# A nanobody on the helix and loops of Btus_1460

The surface that this nanobody covered on its target, the UPF0102 protein Btus_1460 from Bacillota, centered on a helix that was polar toward one end and hydrophobic toward the other, with loops and strands alongside. However plausible, all the structures and binding effects described here were computed, not measured.

Target sequence: MDRRSLGRYGEELAAGYLMNLGYEVIVRNWRCPLGEIDLICCDGPTLVFVEVRTRTSRRMGTPEESLDGRKKRKLHHLVQAFFLSPVRRRMLTHDYRIDFVAVELAPDRRTLRRITHIQNAF

Starting nanobody: EVQLVESGGGLVQPGRSLTLSCAASGSSISDSVMGWYRQAPGKQRELVAAILPTGTMYADSVKGRFTISRDNAKNSIYLQMNSLRPEDTALYYCARAREGGRFSLYWGQGTQVTVSS

Structure prediction before any mutation:
């Protein structure tokens, strides 16, 4: 499974996990000229924008890249761009949060080992 | 308290140009998401252009003709409208996104643009 397919598989697993929690997945891989949002869900009345990261090997790093101030600011700007887009006119005023979902696979790149879900990660 | 004051609207002939201005009071707009919306008679309000710290976005109907810009020193945004057409006739509103975990927009009062022979 190449890197692109691995990312898509991880996003599918993340979506399934969120749906089992009772979220409704409304958009996958939303794109605009300024970037991309992996998943957009509803948790009741709240819109949840989800950054998904899939990995198959242990890098002993920290998730500091997801805590980087530039990454945080970029994600919030992308969320605001989503609300400004014509497709979302019905959602002119809405509570939201940005979550992080880490999908850990076994070395076979198919077996799910763990999903870590951090609400309001950004 | 955020206030947005639009100016620069008017009556112009087709093919001509017009520049709208929106002066923001209160905090600096340098890290803000702002935009221009318009509402034609009998239609819903629609996004025309948006400016973010990271770039700009345009409605398909105005791409190549309109340009949004920001002047942080004047705490203002602008909409340069070239090659105006009758269908651009509308009340144009400035908008600024509210900070926090709730998306909403502050609005100006609007400035009328009429494109007519």
């Amino acid at each position: 499974m190449d890197r692109r397919s691995l990312g898509r598989y991880g996003e599918e697993l993340a979506a399934g996990y969120l749906m089992n929690l009772g979220y409704e997945v409304i958009v996958r891989n939303w794109r605009c000229p300024l970037g991309e949002i992996d998943l957009i869900c509803c948790d009741g009345p709240t819109l949840v924008f989800v950054e998904v990261r899939t990995r198959t090997s242990r890098r002993m790093g920290t998730p500091e890249e997801s805590l980087d101030g530039r990454k945080k600011r970029k994600l919030h700007h992308l969320v605001q761009a989503f609300f400004l887009s014509p497709v979302r006119r019905r959602m002119l005023t809405h509570d939201y949060r940005i979550d992080f979902v880490a999908v850990e696979l076994a070395p076979d790149r198919r077996t799910l080992r763990r999903i870590t879900h951090i609400q309001n990660a950004f | 308290e955020v206030q947005l004051v639009e100016s620069g609207g008017g009556l112009v002939q087709p093919g001509r140009s017009l520049t709208l201005s929106c002066a923001a009071s209160g905090s600096s707009i340098s890290d803000s998401v702002m935009g221009w919306y318009r509402q034609a008679p009998g239609k819903q309000r629609e996004l025309v252009a948006a400016i973010l710290p990271t770039g700009t976005m345009y409605a398909d109907s105005v791409k190549g003709r309109f340009t949004i810009s920001r002047d942080n020193a004047k705490n203002s945004i602008y909409l340069q409208m070239n090659s105006l057409r009758p269908e651009d006739t509308a009340l144009y509103y400035c908008a600024r996104a509210r900070e926090g975990g709730r998306f909403s927009l502050y609005w100006g009062q609007g400035t009328q643009v009429t494109v007519s022979s």

Residues are numbered sequentially along each chain, not by an antibody scheme, and all substitutions were in the binder.

## The polar end of the helix and the hydrophobic face

Trial 1 made Thr54→Glu in CDR2, where threonine had only grazed target Leu34 and His77. Predicted binding was stronger, and the substitution was carried forward. Glutamate lay against target Lys74 and His77 and hydrogen-bonded to the histidine. Its reach and negative charge probably suited this basic patch.

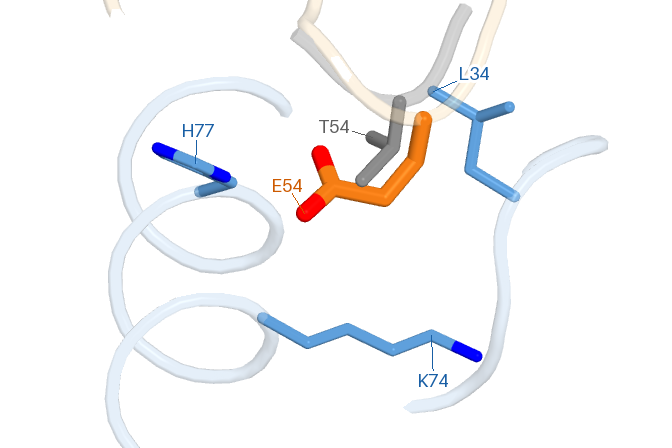
Thr54→Glu beside target Leu34, Lys74 and His77, with the old side chain gray, the new one orange and target residues blue. Throughout, dashed lines are the polar contacts of just the one model drawn; a bond that most other predictions lack is treated as absent in the text.

Trial 2 combined Thr56→Leu + Phe103→Val. Thr56 had brushed target Pro33 and Leu34, while Phe103 in CDR3 had rested on target Gln80, Phe83 and Tyr96, with a backbone hydrogen bond to His94. The variant scored far below the best design so far and could not be placed reliably. Valine may have been too short, though neither substitution was tested alone.

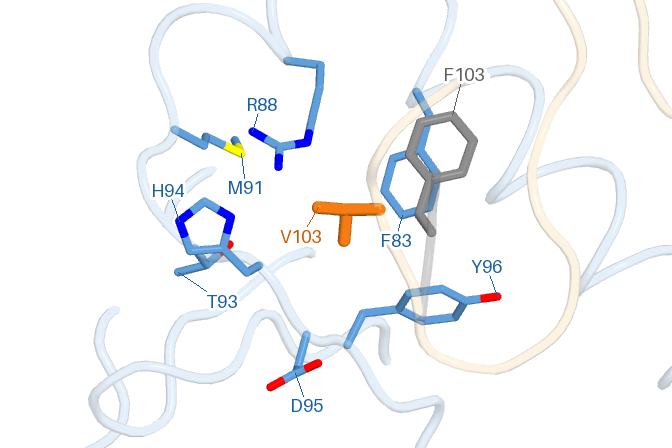
Phe103→Val near target Phe83, His94 and Tyr96.

Trial 3 introduced Ala50→Trp at a framework position that had scarcely reached target Leu84. It ranked worse. Tryptophan settled against Leu84, but binder Arg102 lost its packing on target Asp95, suggesting that the bulky ring disturbed the fit elsewhere.

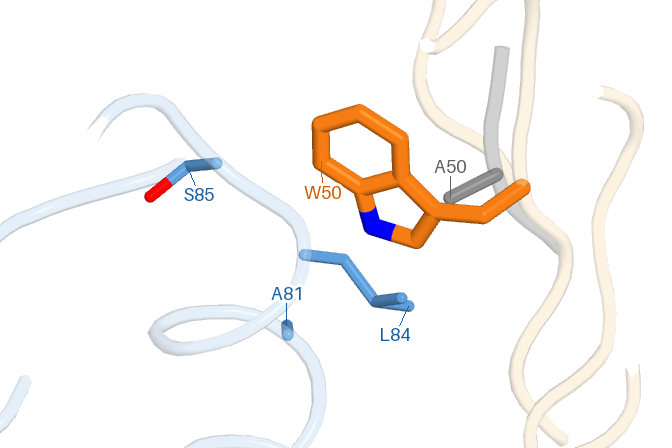
Ala50→Trp beside target Ala81, Leu84 and Ser85.

In trial 4, Glu54→Ile + Phe103→Leu replaced both the hydrogen-bond partner of target His77 and the ring on target Phe83. Predicted binding was far weaker, and no dependable pose emerged. Isoleucine could not supply glutamate's polar interaction, a plausible cost that could not be separated from the effect of leucine.

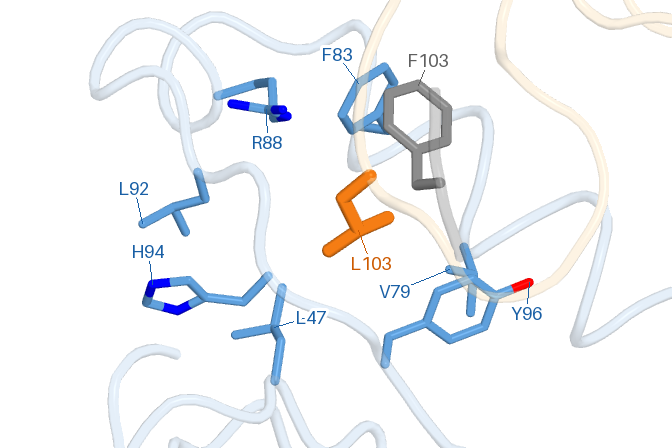
Phe103→Leu near target Val79, Phe83 and Tyr96.

Trial 5 paired Leu52→Asn + Phe103→Met, changing the leucine that lay on target Leu34 and His77 along with the same aromatic ring. The pair was computed to be highly unfavorable and left the binding geometry uncertain. Making one hydrophobic contact polar and another flexible may have loosened both loops.

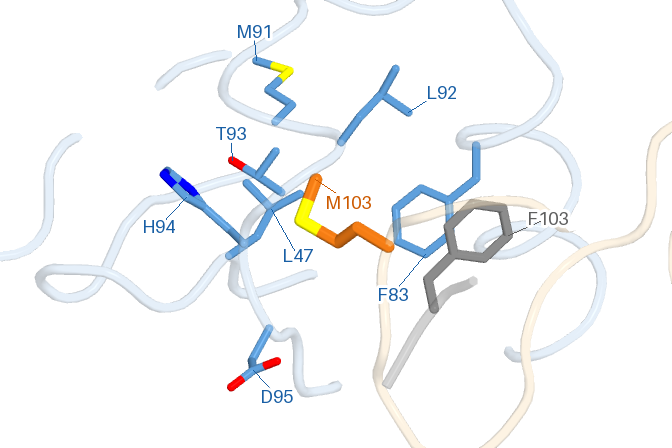
Phe103→Met near target Phe83, Leu92 and His94.

Trial 6 tested Asp31→His + Leu52→Ile. Asp31 in CDR1 had made a backbone hydrogen bond to target His77, and Leu52 had touched target Leu34 and His77. The variant scored below the best design so far. These contacts all persisted, so they did not explain the decline.

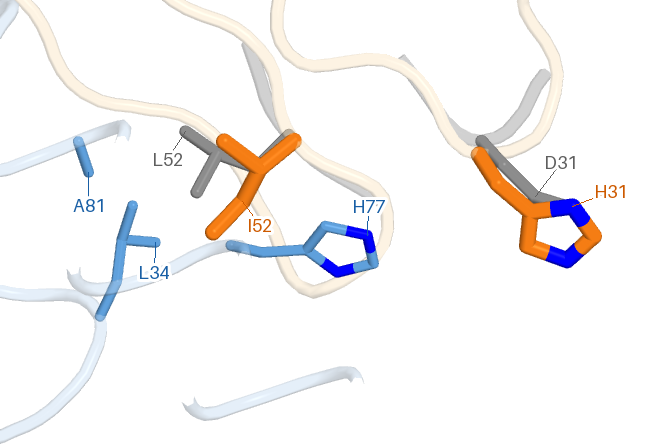
Asp31→His + Leu52→Ile beside target Leu34, His77 and Ala81.

## CDR3 along the helix

Trial 7 made Phe103→Ile alone, removing the ring from target Gln80, Phe83 and Tyr96. Predicted binding was weaker. Isoleucine still met Phe83 and Tyr96 but lost Gln80 and the backbone bond to target His94. Binder Arg102 also stopped packing on target Asp95, although binder Arg98 gained a backbone hydrogen bond to Gln80. Branching close to the backbone may have fitted this site poorly.

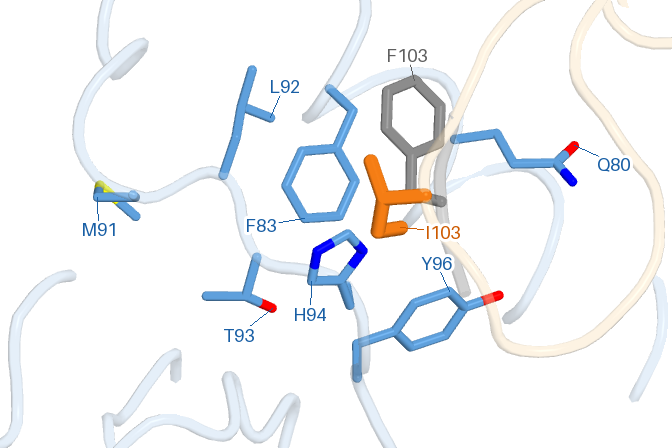
Phe103→Ile among target Gln80, Phe83, His94 and Tyr96.

Trial 8, Arg98→Lys, changed a residue in marginal contact with target Gln80. The ranking was essentially unchanged, and arginine was retained. Lysine was just as peripheral and kept the charge, which probably explained the indifference.

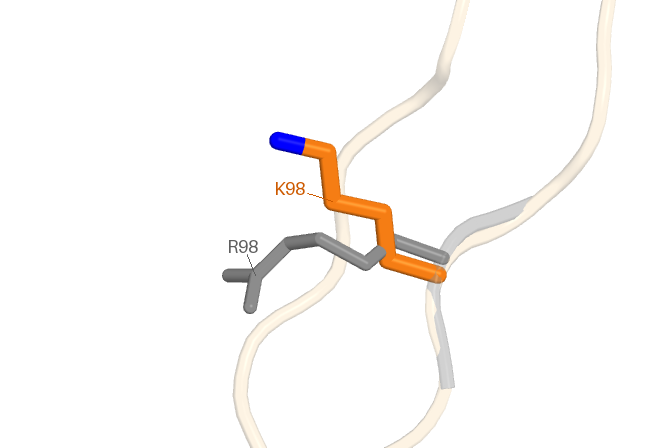
Arg98→Lys, with no target residue close enough to be drawn.

In trial 9, Leu105→Gly removed a side chain that had leaned on target Leu84. The design ranked far worse, with no trustworthy pose. Lost hydrophobic contact and a more flexible backbone were both likely contributors.

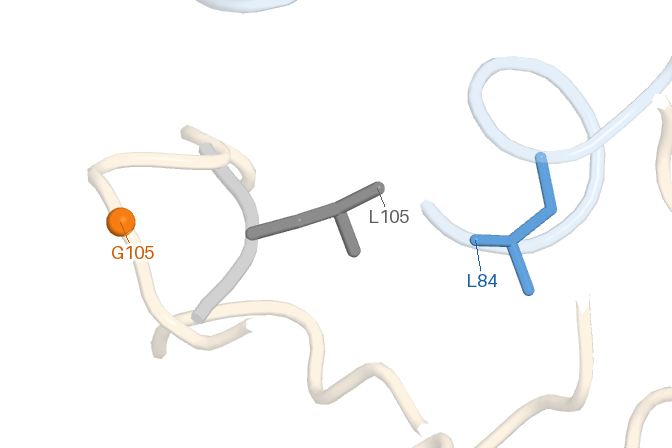
Leu105→Gly near target Leu84, with the variant laid onto the earlier design's pose.

Trial 10 brought Ala97→Val + Glu99→Ser. Alanine had touched target Gln80, while glutamate had no consistent partner. This variant scored above the best design so far, and both substitutions were kept. Valine reached target Leu84 as well as Gln80, serine made no lasting contact, and binder Phe103 lost its contacts with target Gln80, His94 and Tyr96. Added hydrophobic bulk or the removal of an unpaired charge could have supplied the gain.

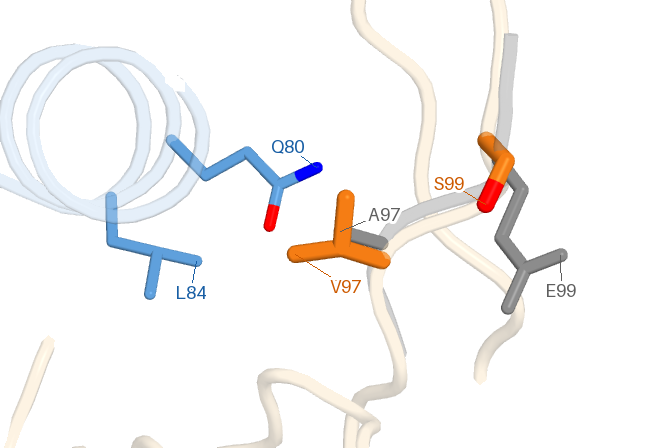
Ala97→Val + Glu99→Ser near target Gln80 and Leu84.

## CDR2 between the helix and its neighboring loop

Trial 11 applied Glu54→Thr + Ser104→Gly. Glutamate had engaged target Lys74 and His77, whereas serine had no regular contact. Predicted binding was much weaker, and the complex could not be modelled with confidence. A lost hydrogen bond, a looser CDR3 or both may have been responsible.

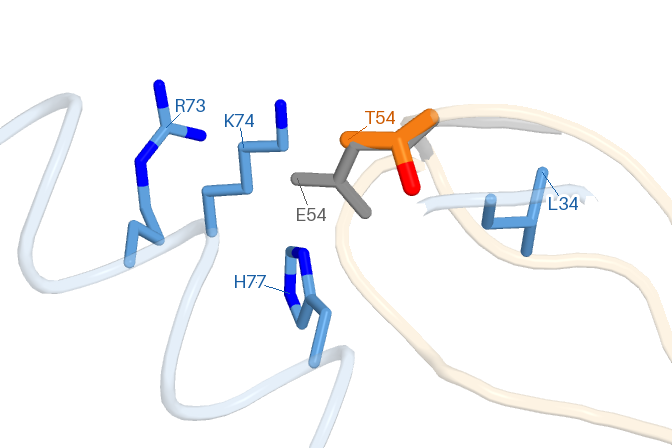
Glu54→Thr near target Leu34, Arg73, Lys74 and His77.

Trial 12 isolated Glu54→Thr, again taking the carboxylate away from target Lys74 and His77. It ranked far worse than the best design so far. Threonine only skimmed target Leu34 and His77, and binder Met57 lost target Cys32, though binder Phe103 regained its backbone bond to target His94. Together with trial 1, this pointed to a preference for a long, acidic hydrogen-bond acceptor.

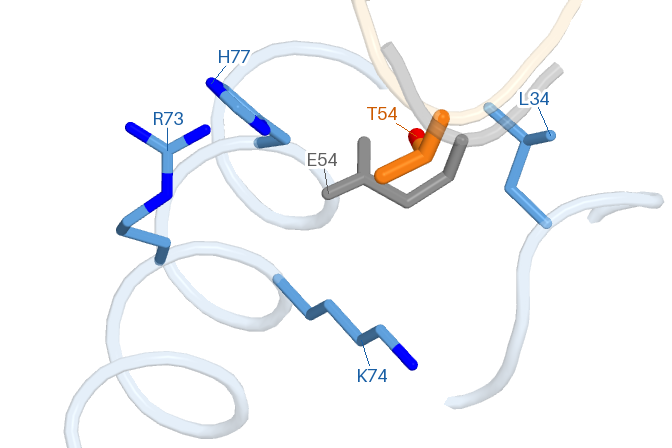
Glu54→Thr beside target Arg73, Lys74 and His77.

Trial 13 joined Glu54→Thr + Val97→Ala, additionally shortening the side chain on target Gln80 and Leu84. The combination was computed to be unfavorable. Threonine and alanine made only glancing contact with target Leu34 and Gln80, respectively. Meanwhile binder Ser99 hydrogen-bonded to Gln80 and met target Tyr96, and binder Phe103 returned to Gln80. These gains may explain why the penalty was milder than in trial 12, and they left the separate value of valine unclear.

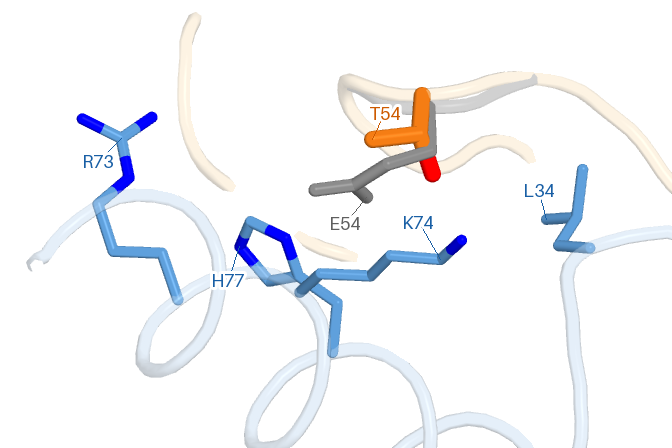
Glu54→Thr with target Leu34, Lys74 and His77.

Trial 14, Glu54→Thr + Met57→Ile, changed the same glutamate and a methionine that had spanned target Cys32, Pro33, Leu34 and Ala81. It scored far below the best design so far. Threonine touched target His77 without a hydrogen bond, isoleucine kept only Leu34 and Ala81, and binder Val33 lost His77. Isoleucine's shorter reach may have mattered, but losing glutamate could have sufficed.

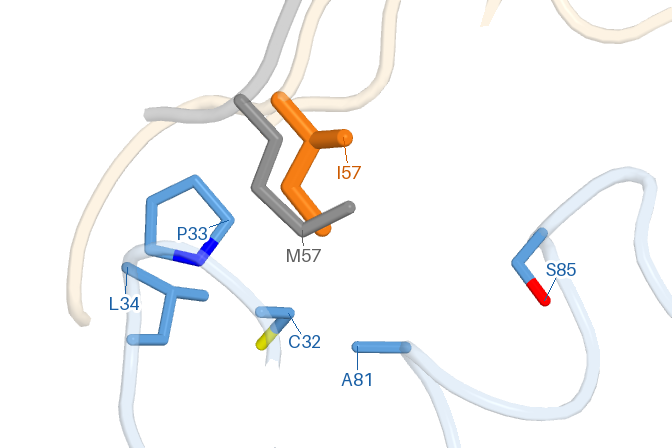
Met57→Ile beside target Cys32, Pro33, Leu34 and Ala81.

## The cleft between helix and strands, and its rim

Trial 15 combined Ala50→Trp + Phe103→Leu. Alanine had hardly met target Leu84, and phenylalanine by then lay on target Phe83, Leu84 and Leu92. Predicted binding was stronger, and both substitutions were carried forward.

Leucine nestled among target Phe49, Val79, Phe83 and Tyr96 and made the backbone bond to target His94, while tryptophan merely brushed target Cys32 and Ser85. Binder Asp31 and Val33 gained hydrogen bonds to target His77 and Gln80, respectively, although some packing on target Ala81 and Leu84 was lost. Leucine appeared to enter the cleft more deeply than the ring had, but neither substitution could be credited alone. Both had appeared in lower-ranking variants, so their value probably depended on the surrounding residues.

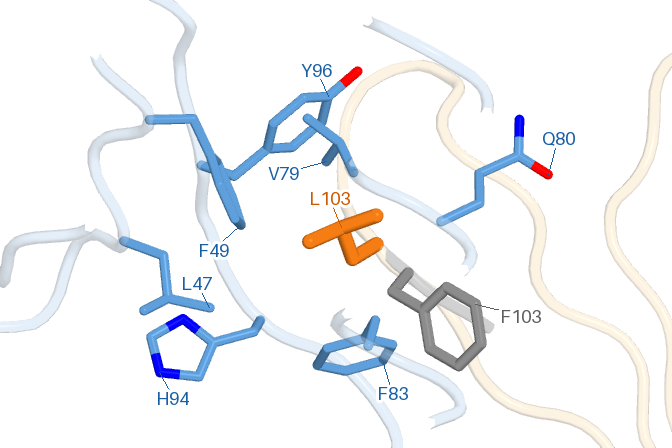
Phe103→Leu among target Phe49, Val79, Phe83 and Tyr96.

Trial 16 made Arg102→His + Leu103→Thr. Arginine had formed a salt bridge with target Asp95, hydrogen-bonded to Thr93 and touched His94, while leucine had occupied the cleft. The variant ranked far worse and yielded no reliable pose. A mostly neutral histidine probably gave up the salt bridge, and a small, polar threonine was unlikely to fill the cleft.

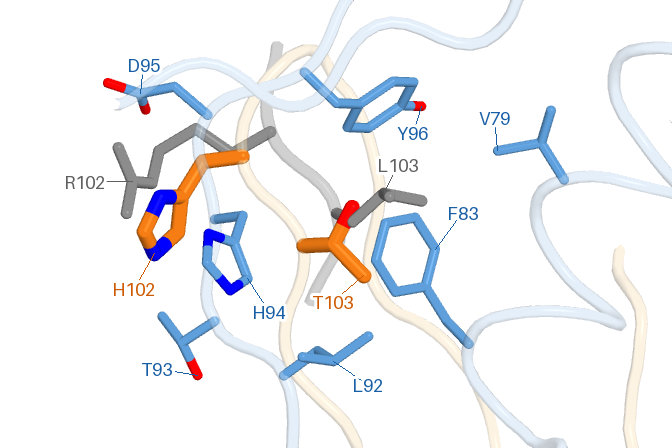
Arg102→His + Leu103→Thr near target Phe83, Thr93, Asp95 and Tyr96.

In trial 17, Leu52→Met + Leu105→Glu replaced one leucine on target Leu34 and His77 and another on target Phe83 and Leu92. The pair was computed to be strongly unfavorable. Methionine kept only Leu34. Glutamate preserved the packing and a backbone bond to Leu92, and added salt bridges to target Arg88 and Arg90, yet binder Tyr37, Met57 and Ser99 each lost packing. The cost of placing a charge against hydrophobic residues, or the loss at His77, may have outweighed the new ion pairs.

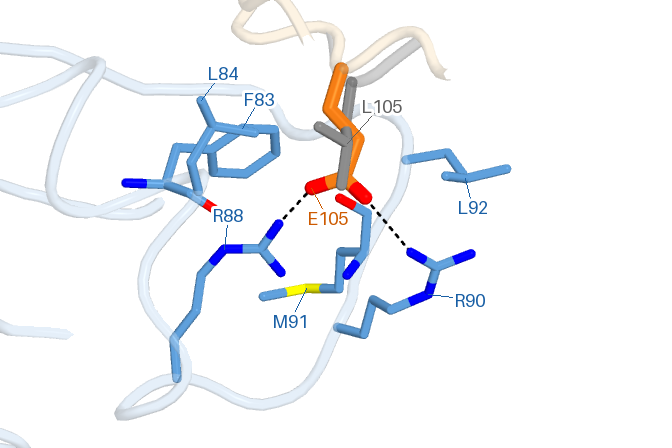
Leu105→Glu near target Phe83, Arg88, Arg90 and Leu92.

Trial 18 tested Ser99→Glu + Leu103→Phe. Serine had by then made hydrogen bonds with target Gln80 and Tyr96, beside the cleft that held leucine. Predicted binding was far weaker. Glutamate scarcely reached Gln80, and phenylalanine lay on target Phe83, Leu84 and His94, keeping the backbone bond but missing Phe49, Val79 and Tyr96. The CDR1 hydrogen bonds gained in trial 15 disappeared. Because binder Trp50 remained, the result suggested that tryptophan alone could not sustain that fit.

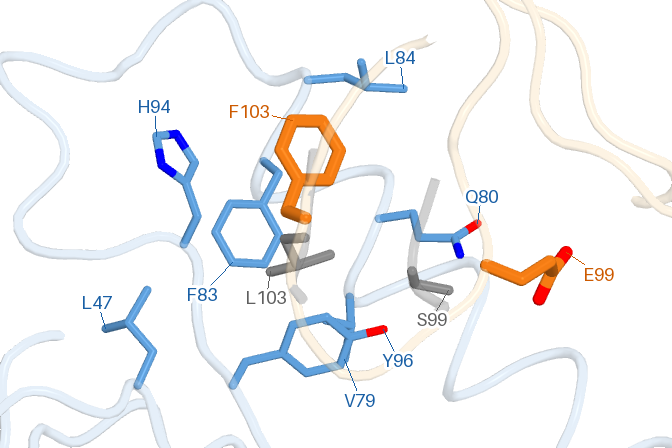
Ser99→Glu + Leu103→Phe near target Gln80, Phe83, Leu84 and Tyr96.

## The interface as a whole

The best design overall came from trial 15 and carried Ala50→Trp + Thr54→Glu + Ala97→Val + Glu99→Ser + Phe103→Leu. It ranked far better than the starting nanobody, and its interface was predicted with moderate confidence.

Final nanobody: EVQLVESGGGLVQPGRSLTLSCAASGSSISDSVMGWYRQAPGKQRELVAWILPEGTMYADSVKGRFTISRDNAKNSIYLQMNSLRPEDTALYYCARVRSGGRLSLYWGQGTQVTVSS

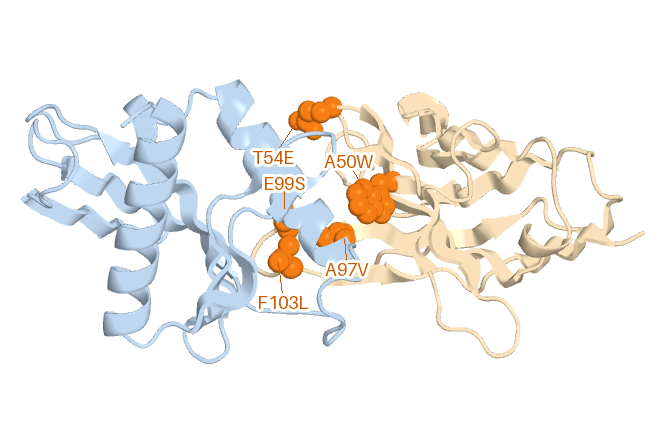
The whole final complex, with the target pale blue, the binder pale orange and the side chains that differ from the start as orange spheres.

The predictions most clearly favored glutamate at binder position 54, facing target Lys74 and His77, and a hydrophobic side chain such as leucine at 105. They also favored leucine at 103 in the cleft beside target Phe83, when accompanied by binder Trp50, Val97 and a small, polar Ser99, whose individual shares remained unresolved. Nonpolar binder Leu52 and Met57 covered the loop around target Leu34, and positively charged binder Arg102 paired with target Asp95.

The predictions disfavored threonine at 54, β-branched residues at 103 and glycine at 105, as well as every paired substitution that replaced Leu52 or Arg102. Extra salt bridges or added bulk did not guarantee stronger predicted binding when contacts elsewhere were lost.